Mutating a minibinder against a sigma-70 region 4 protein

The target was an RNA polymerase sigma-70 region 4 domain-containing protein from Macrococcus, possibly a single domain of it. Its binding site lay mostly on helices, where tyrosines and other hydrophobic side chains sat among charged residues. All structures and binding effects described here were computed rather than measured.

Target sequence: MIFFNINLDVGTDLLENNVDDLIAFHEIKERAYNLCSDKENYIIMLRAHGMSYSQIGKKIGYSHERIRQLYENALNKICG

Starting minibinder, 82 residues: SERRRLRRAALERGQRMVDRYRREGVAALRAEPRGMADLLDMVELITAILGRTDDPELRRELERVVDDAIEIAREAVLAEPQ

Backbone model:
Amino acid sequence: MIFFNINLDVGTDLLENNVDDLIAFHEIKERAYNLCSDKENYIIMLRAHGMSYSQIGKKIGYSHERIRQLYENALNKICG
Amino acid sequence: SERRRLRRAALERGQRMVDRYRREGVAALRAEPRGMADLLDMVELITAILGRTDDPELRRELERVVDDAIEIAREAVLAEPQ
């Protein structure tokens, strides 16, 4: 289960050390769910767990470049 | 302990969510206003528990729920209209 490692470490640190980061994390997640499609949120979740564009593409039938485009467009919507 | 009880409750809630969507299909997940969001929130919670527990049996059960949830999410994405 390779995609658990990165998110576990970050989540643990946030829970133990910084309430303001927890509030910001929740707000970012709510923006993602409100602004992004289910496909985009699936890609975001797998990227957060350390999966490469190529690995994600193999799961849902897209080239690594198409996954990269979807991911970057999704992040622009959340951060913009 | 209270921590172990809460971790067991989170596992059982995750199992119910996975069982529901396996039974009802990904069309039910896609029909819920926050279906994918709630499924992915459950994955994140269980992932955090995995980082904090050494119990091998509980870890296997938690990992199984996450694996099933990720596959349900994948199926829902593949069923998405173009």
């Amino acid at each position: 289960m390779i995609f658990f490692n990165i998110n576990l470490d970050v989540g643990t640190d946030l829970l133990e050390n910084n309430v303001d980061d927890l509030i910001a994390f929740h707000e970012i997640k709510e923006r993602a769910y409100n602004l992004c499609s289910d496909k985009e949120n699936y890609i975001i979740m797998l990227r957060a767990h350390g999966m490469s564009y190529s690995q994600i593409g193999k799961k849902i039938g897209y080239s690594h470049e198409r996954i990269r485009q979807l991911y970057e467009n999704a992040l622009n919507k959340i951060c913009g | 302990s209270e921590r172990r009880r809460l971790r067991r409750a989170a596992l059982e809630r995750g199992q119910r969510m996975v069982d529901r969507y396996r039974r009802e299909g990904v069309a039910a997940l896609r029909a819920e206003p926050r279906g994918m969001a709630d499924l992915l929130d459950m994955v994140e919670l269980i992932t955090a528990i995995l980082g904090r527990t050494d119990d091998p049996e509980l870890r296997r059960e938690l990992e199984r729920v996450v694996d099933d949830a990720i596959e349900i999410a994948r199926e829902a994405v593949l069923a998405e209209p173009q």

The binder engaged the site mainly through helices 3 and 4. Helix 3 lay against target Y33, M45 and H49, and helix 4 against target K39, Y42, K59 and I60.

In trial 1, the predicted effect of V77Q on binding, judged against the starting design, was a reduction. Binder V77, on helix 4, had nestled against target K39, Y42 and I60, whereas the glutamine variant could not be placed reliably. A polar amide probably suited this largely nonpolar patch poorly.

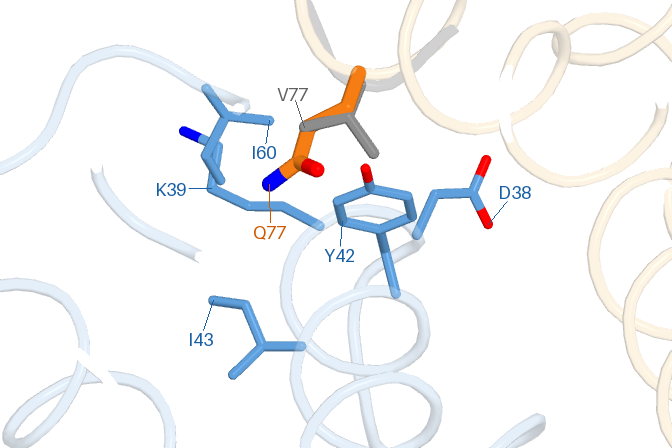
V77Q laid onto the earlier pose, with the old side chain gray, the new one orange, and target K39, Y42 and I60 blue. These views use one predicted model apiece and draw its polar contacts as dashes; the description keeps to bonds found in a majority of the models.

With L78D installed in trial 2, the design was predicted to be an inferior binder. The helix 4 leucine had rested on target I60, and with aspartate no dependable pose emerged. Putting a charge beside isoleucine plausibly spoiled a hydrophobic contact.

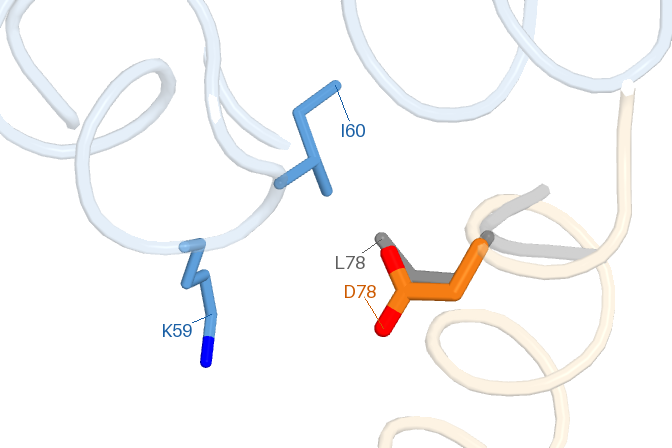
L78D beside target K59 and I60.

When E63W was introduced in trial 3, modelled binding held steady. Neither side chain at this helix 4 position made a lasting target contact. The pose shifted and binder R52 lost its salt bridge to target E16, suggesting that this pairing was dispensable. The starting design remained the running best.

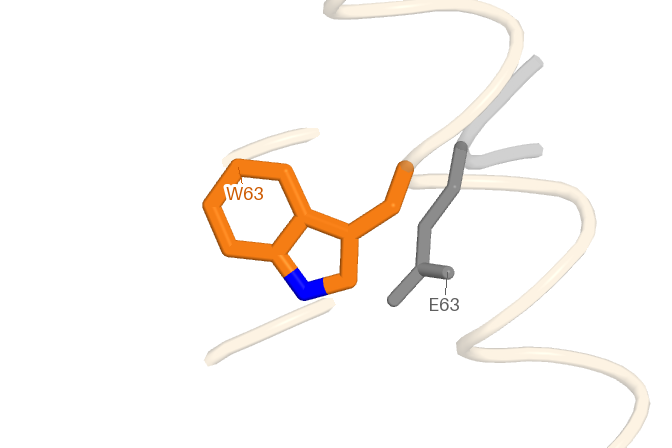
E63W, with no target residue near enough to draw.

With T47S, in trial 4, the modelled complex seemed just as tightly bound. The helix 3 threonine had touched target H49, while serine touched target L8 instead. One contact may have offset the other, and threonine was retained.

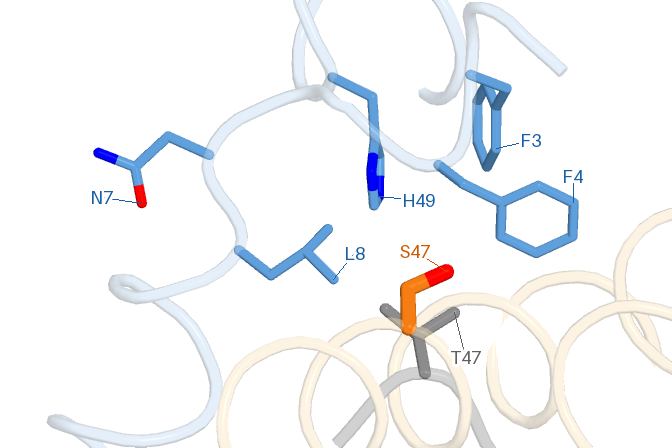
T47S with target F3, F4, L8 and H49.

In trial 5, the A48S variant was predicted to bind far better than the running best, and replaced it. Alanine, on helix 3, had lacked a steady partner, but serine lay against target L8 in a shifted pose, again without the bridge from binder R52 to target E16. A small polar residue may have favored this new seating, although one contact hardly explained so large a gain.

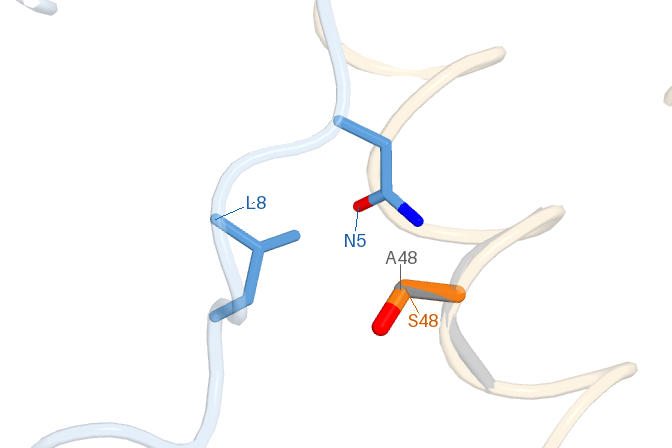
A48S near target N5 and L8, with the old binder laid onto the new pose.

The V66L variant of trial 6 brought no predicted gain or loss and was set aside. Neither residue at this helix 4 position consistently reached the target. As the pose shifted, binder V43 met target M45 and binder T47 hydrogen-bonded to target H49, without net benefit.

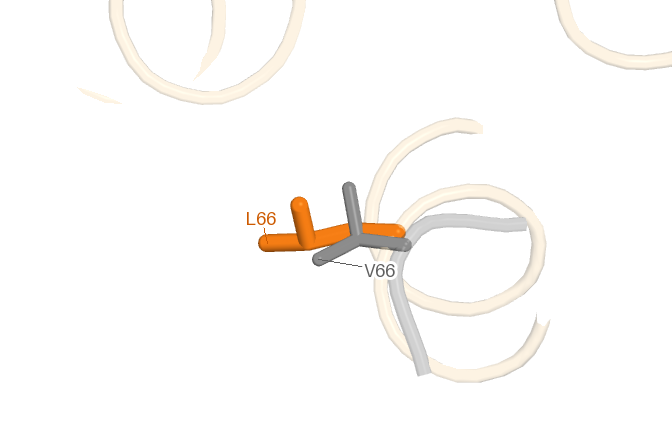
V66L, with no target residue within drawing range.

In trial 7, the computed effect of E80Y was a reduction in binding. Binder E80, in the loop after helix 4, had hydrogen-bonded to the backbone of target K39 while lying near the like charge of target D38. Tyrosine removed that potential repulsion but found no steady contact, and the pose moved. Glutamate apparently contributed more than it cost.

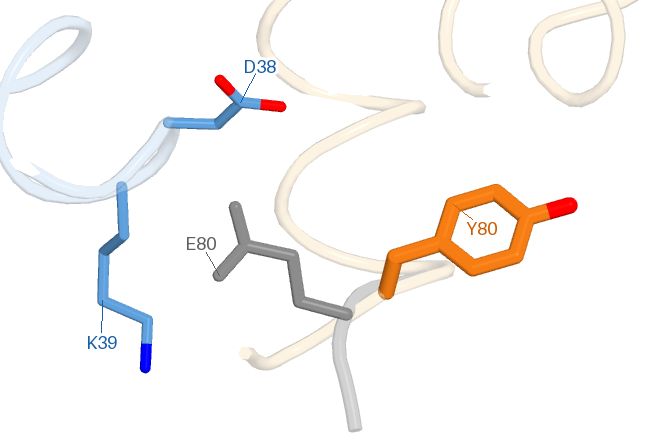
E80Y beside target D38 and K39.

With R34W installed in trial 8, the binder was expected to be weaker. The loop arginine had formed a salt bridge with target E30, whereas tryptophan leaned on target M1 and Y33 in an altered pose. The added packing seemingly could not replace the charge pair.

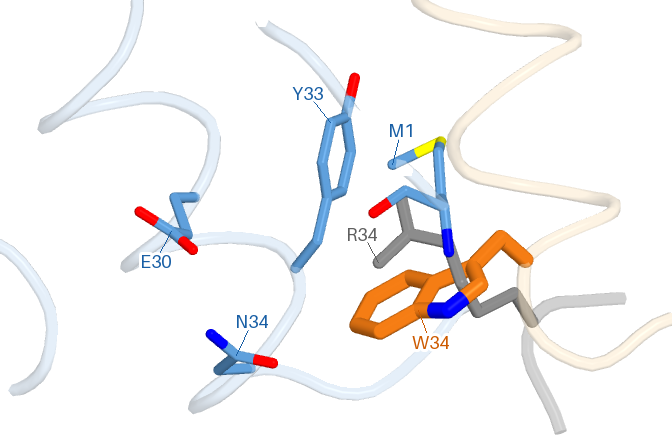
R34W with target M1, E30 and Y33.

When E44D was introduced into the running best in trial 9, predicted binding was about the same. The shorter acid on helix 3 kept the salt bridge to target K29 and added a hydrogen bond to target H49, while a change of pose brought binder I70 against target L46. Conserving the charge may have made the exchange harmless, but it was not carried forward.

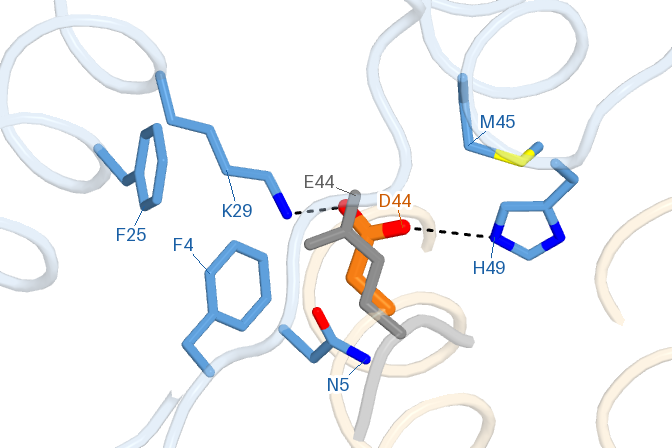
E44D with target F25, K29, M45 and H49.

With S48W, in trial 10, the modelled complex seemed more loosely bound. Serine's contact with target L8 gave way to tryptophan contacts with target V10 and D13. The bulky ring probably displaced the binder from the seating that serine allowed.

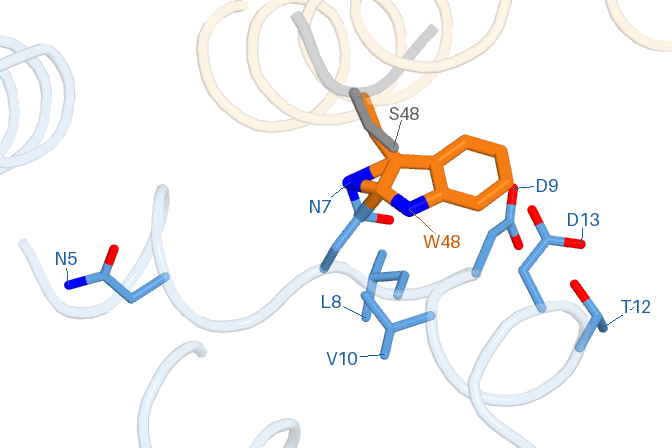
S48W with target L8, V10 and D13.

In trial 11, the E80V variant was predicted to bind far worse than the running best. Valine lost the hydrogen bond to the backbone of target K39, gained no partner, and shifted the pose. Tyrosine had done the same, so the contacts did not explain the larger penalty.

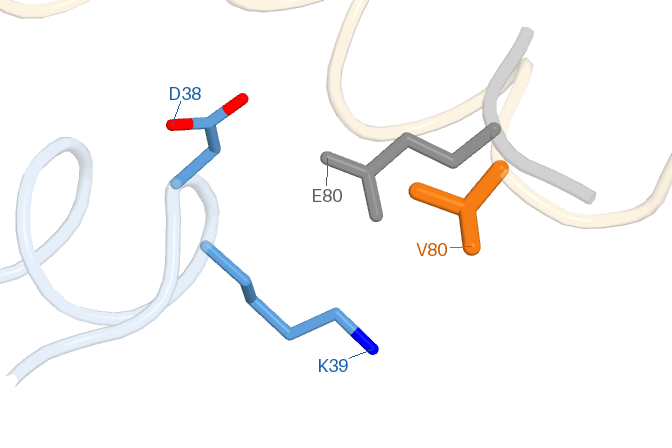
E80V beside target D38 and K39.

The S48H variant of trial 12 was dropped for weaker predicted binding. The pose changed, and histidine held neither target L8 nor any other residue. Both larger replacements had now fallen short of serine, consistent with a preference for a small side chain.

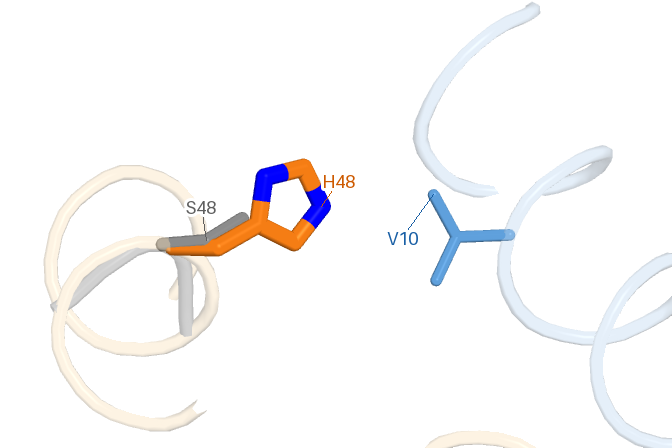
S48H near target V10, with the old binder laid onto the new pose.

In trial 13, the predicted effect of R52F was reduced binding. In the running best, this loop arginine lay against target D9 and formed a salt bridge with it. Phenylalanine kept the packing but not the charge pairing, a loss that apparently outweighed a new contact between binder V43 and target M45.

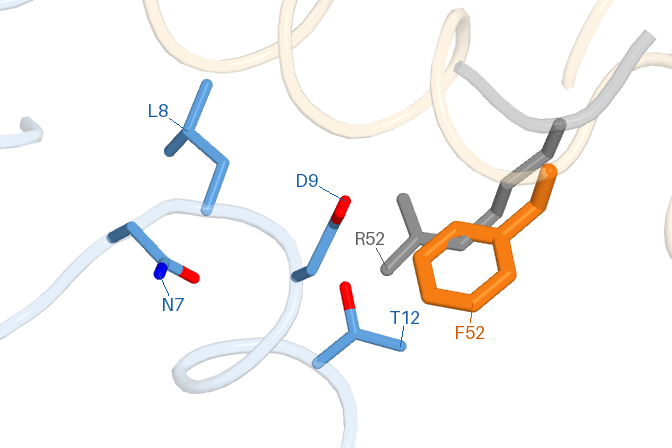
R52F with target N7, L8, D9 and T12.

With E80F installed in trial 14, the design was computed to be a poorer binder. Phenylalanine gave up the backbone hydrogen bond to target K39 and made no steady contact. In the shifted pose, target Y33 lost its packing and hydrogen bond with binder D41, engaging binder R34 and the backbone of binder P33 instead. Every replacement of E80 had moved the binder, suggesting that glutamate helped set its orientation.

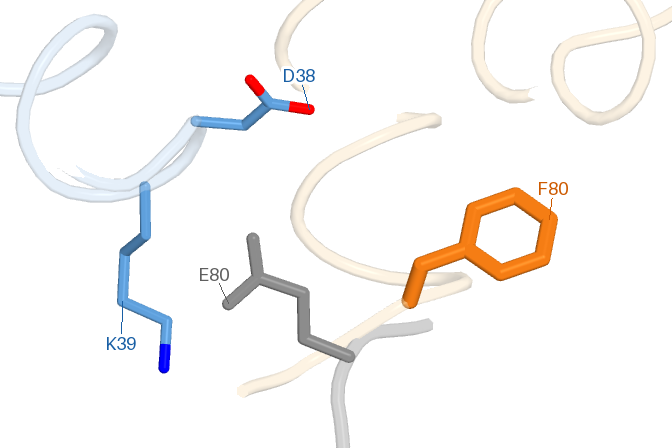
E80F beside target D38 and K39.

When L45E was introduced in trial 15, predicted binding improved, making L45E/A48S the running best. The helix 3 leucine had touched target L8, while glutamate had no regular partner. The contacts did not explain the gain, though a charged residue may have suited a position open to water.

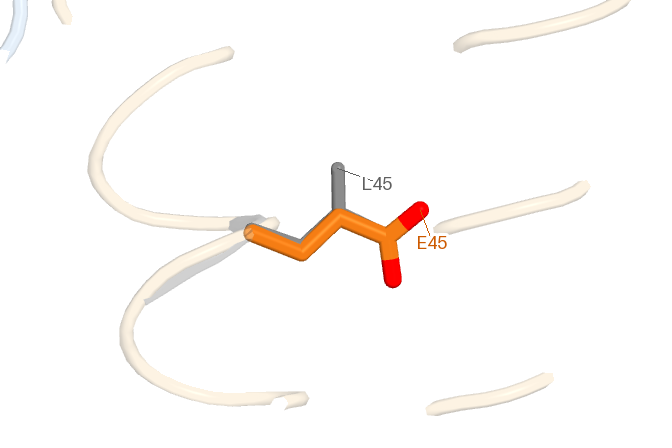
L45E, with the old binder laid onto the new pose and no target residue close enough to draw.

With R52V, in trial 16, the modelled complex seemed as tightly bound as before, and arginine stayed. By now R52 only grazed target L15, so valine, which made no steady contact, had no salt bridge to forfeit. This may explain the contrast with R52F. Binder E80 also lost its hydrogen bond to target K39, so that bond alone probably did not account for the earlier penalties at position 80.

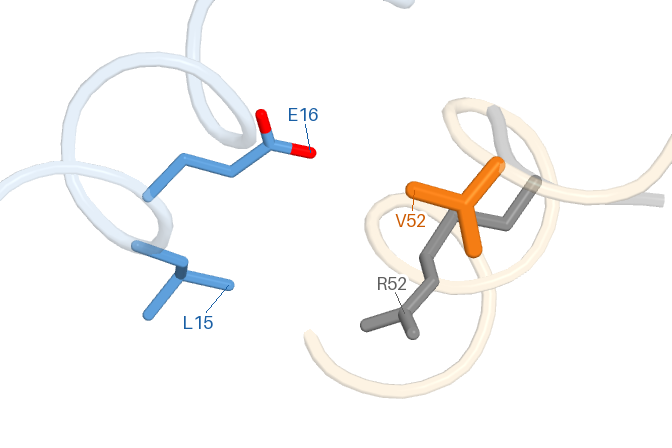
R52V near target L15 and E16.

In trial 17, the E44Y variant was predicted to bind better than the running best and was kept. Binder E44, once salt-bridged, now merely brushed target K29 and M45. Tyrosine settled against target F25, K29, M45 and H49, probably covering a partly nonpolar surface that neither acid could fill. Binder V43 and I70 also gained contacts with target M45 and Y42, respectively, and binder T47 hydrogen-bonded to target H49.

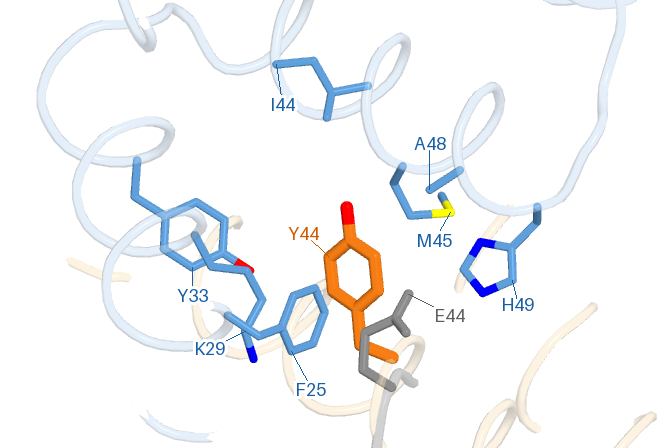
E44Y with target F25, K29, M45 and H49.

The best design overall was E44Y/L45E/A48S, which had a confidently modelled interface and was predicted to bind far better than the starting design.

Final sequence: SERRRLRRAALERGQRMVDRYRREGVAALRAEPRGMADLLDMVYEITSILGRTDDPELRRELERVVDDAIEIAREAVLAEPQ

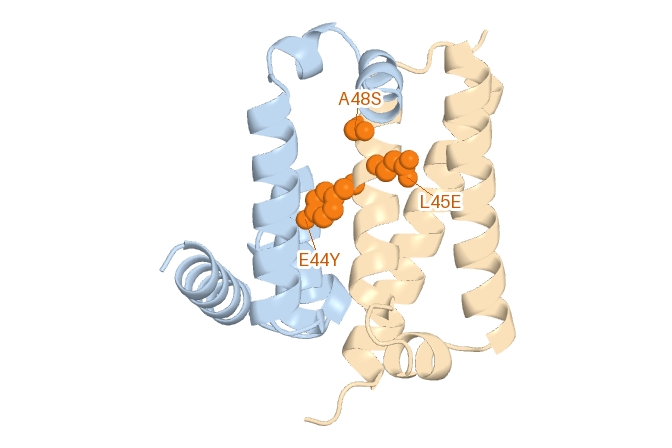
The final complex, with the target pale blue, the binder pale orange, and the E44Y/L45E/A48S side chains as orange spheres.

Taken together, the predictions favored hydrophobic packing from two binder helices, edged with polar contacts. On helix 3, binder L40, V43 and an aromatic Y44 gathered around target M45, while binder D41 paired with target K29 and Y33, and binder T47 with target H49. On helix 4, binder I70, A73, R74 and V77 covered target Y42, and binder L78 met target I60. Several of these binder positions were never mutated, so their roles rested on modelled contacts alone.

At the binder's margins, the predictions favored arginine at 34 opposite target E30, glutamate at 45 and 80, and a small serine at 48, although neither 45 nor 48 made a steady contact in the final complex. They disfavored polar or charged replacements at 77 and 78, bulky rings at 34 and 48, aromatic or hydrophobic residues at 80, and removing binder R52 while it was paired with target D9.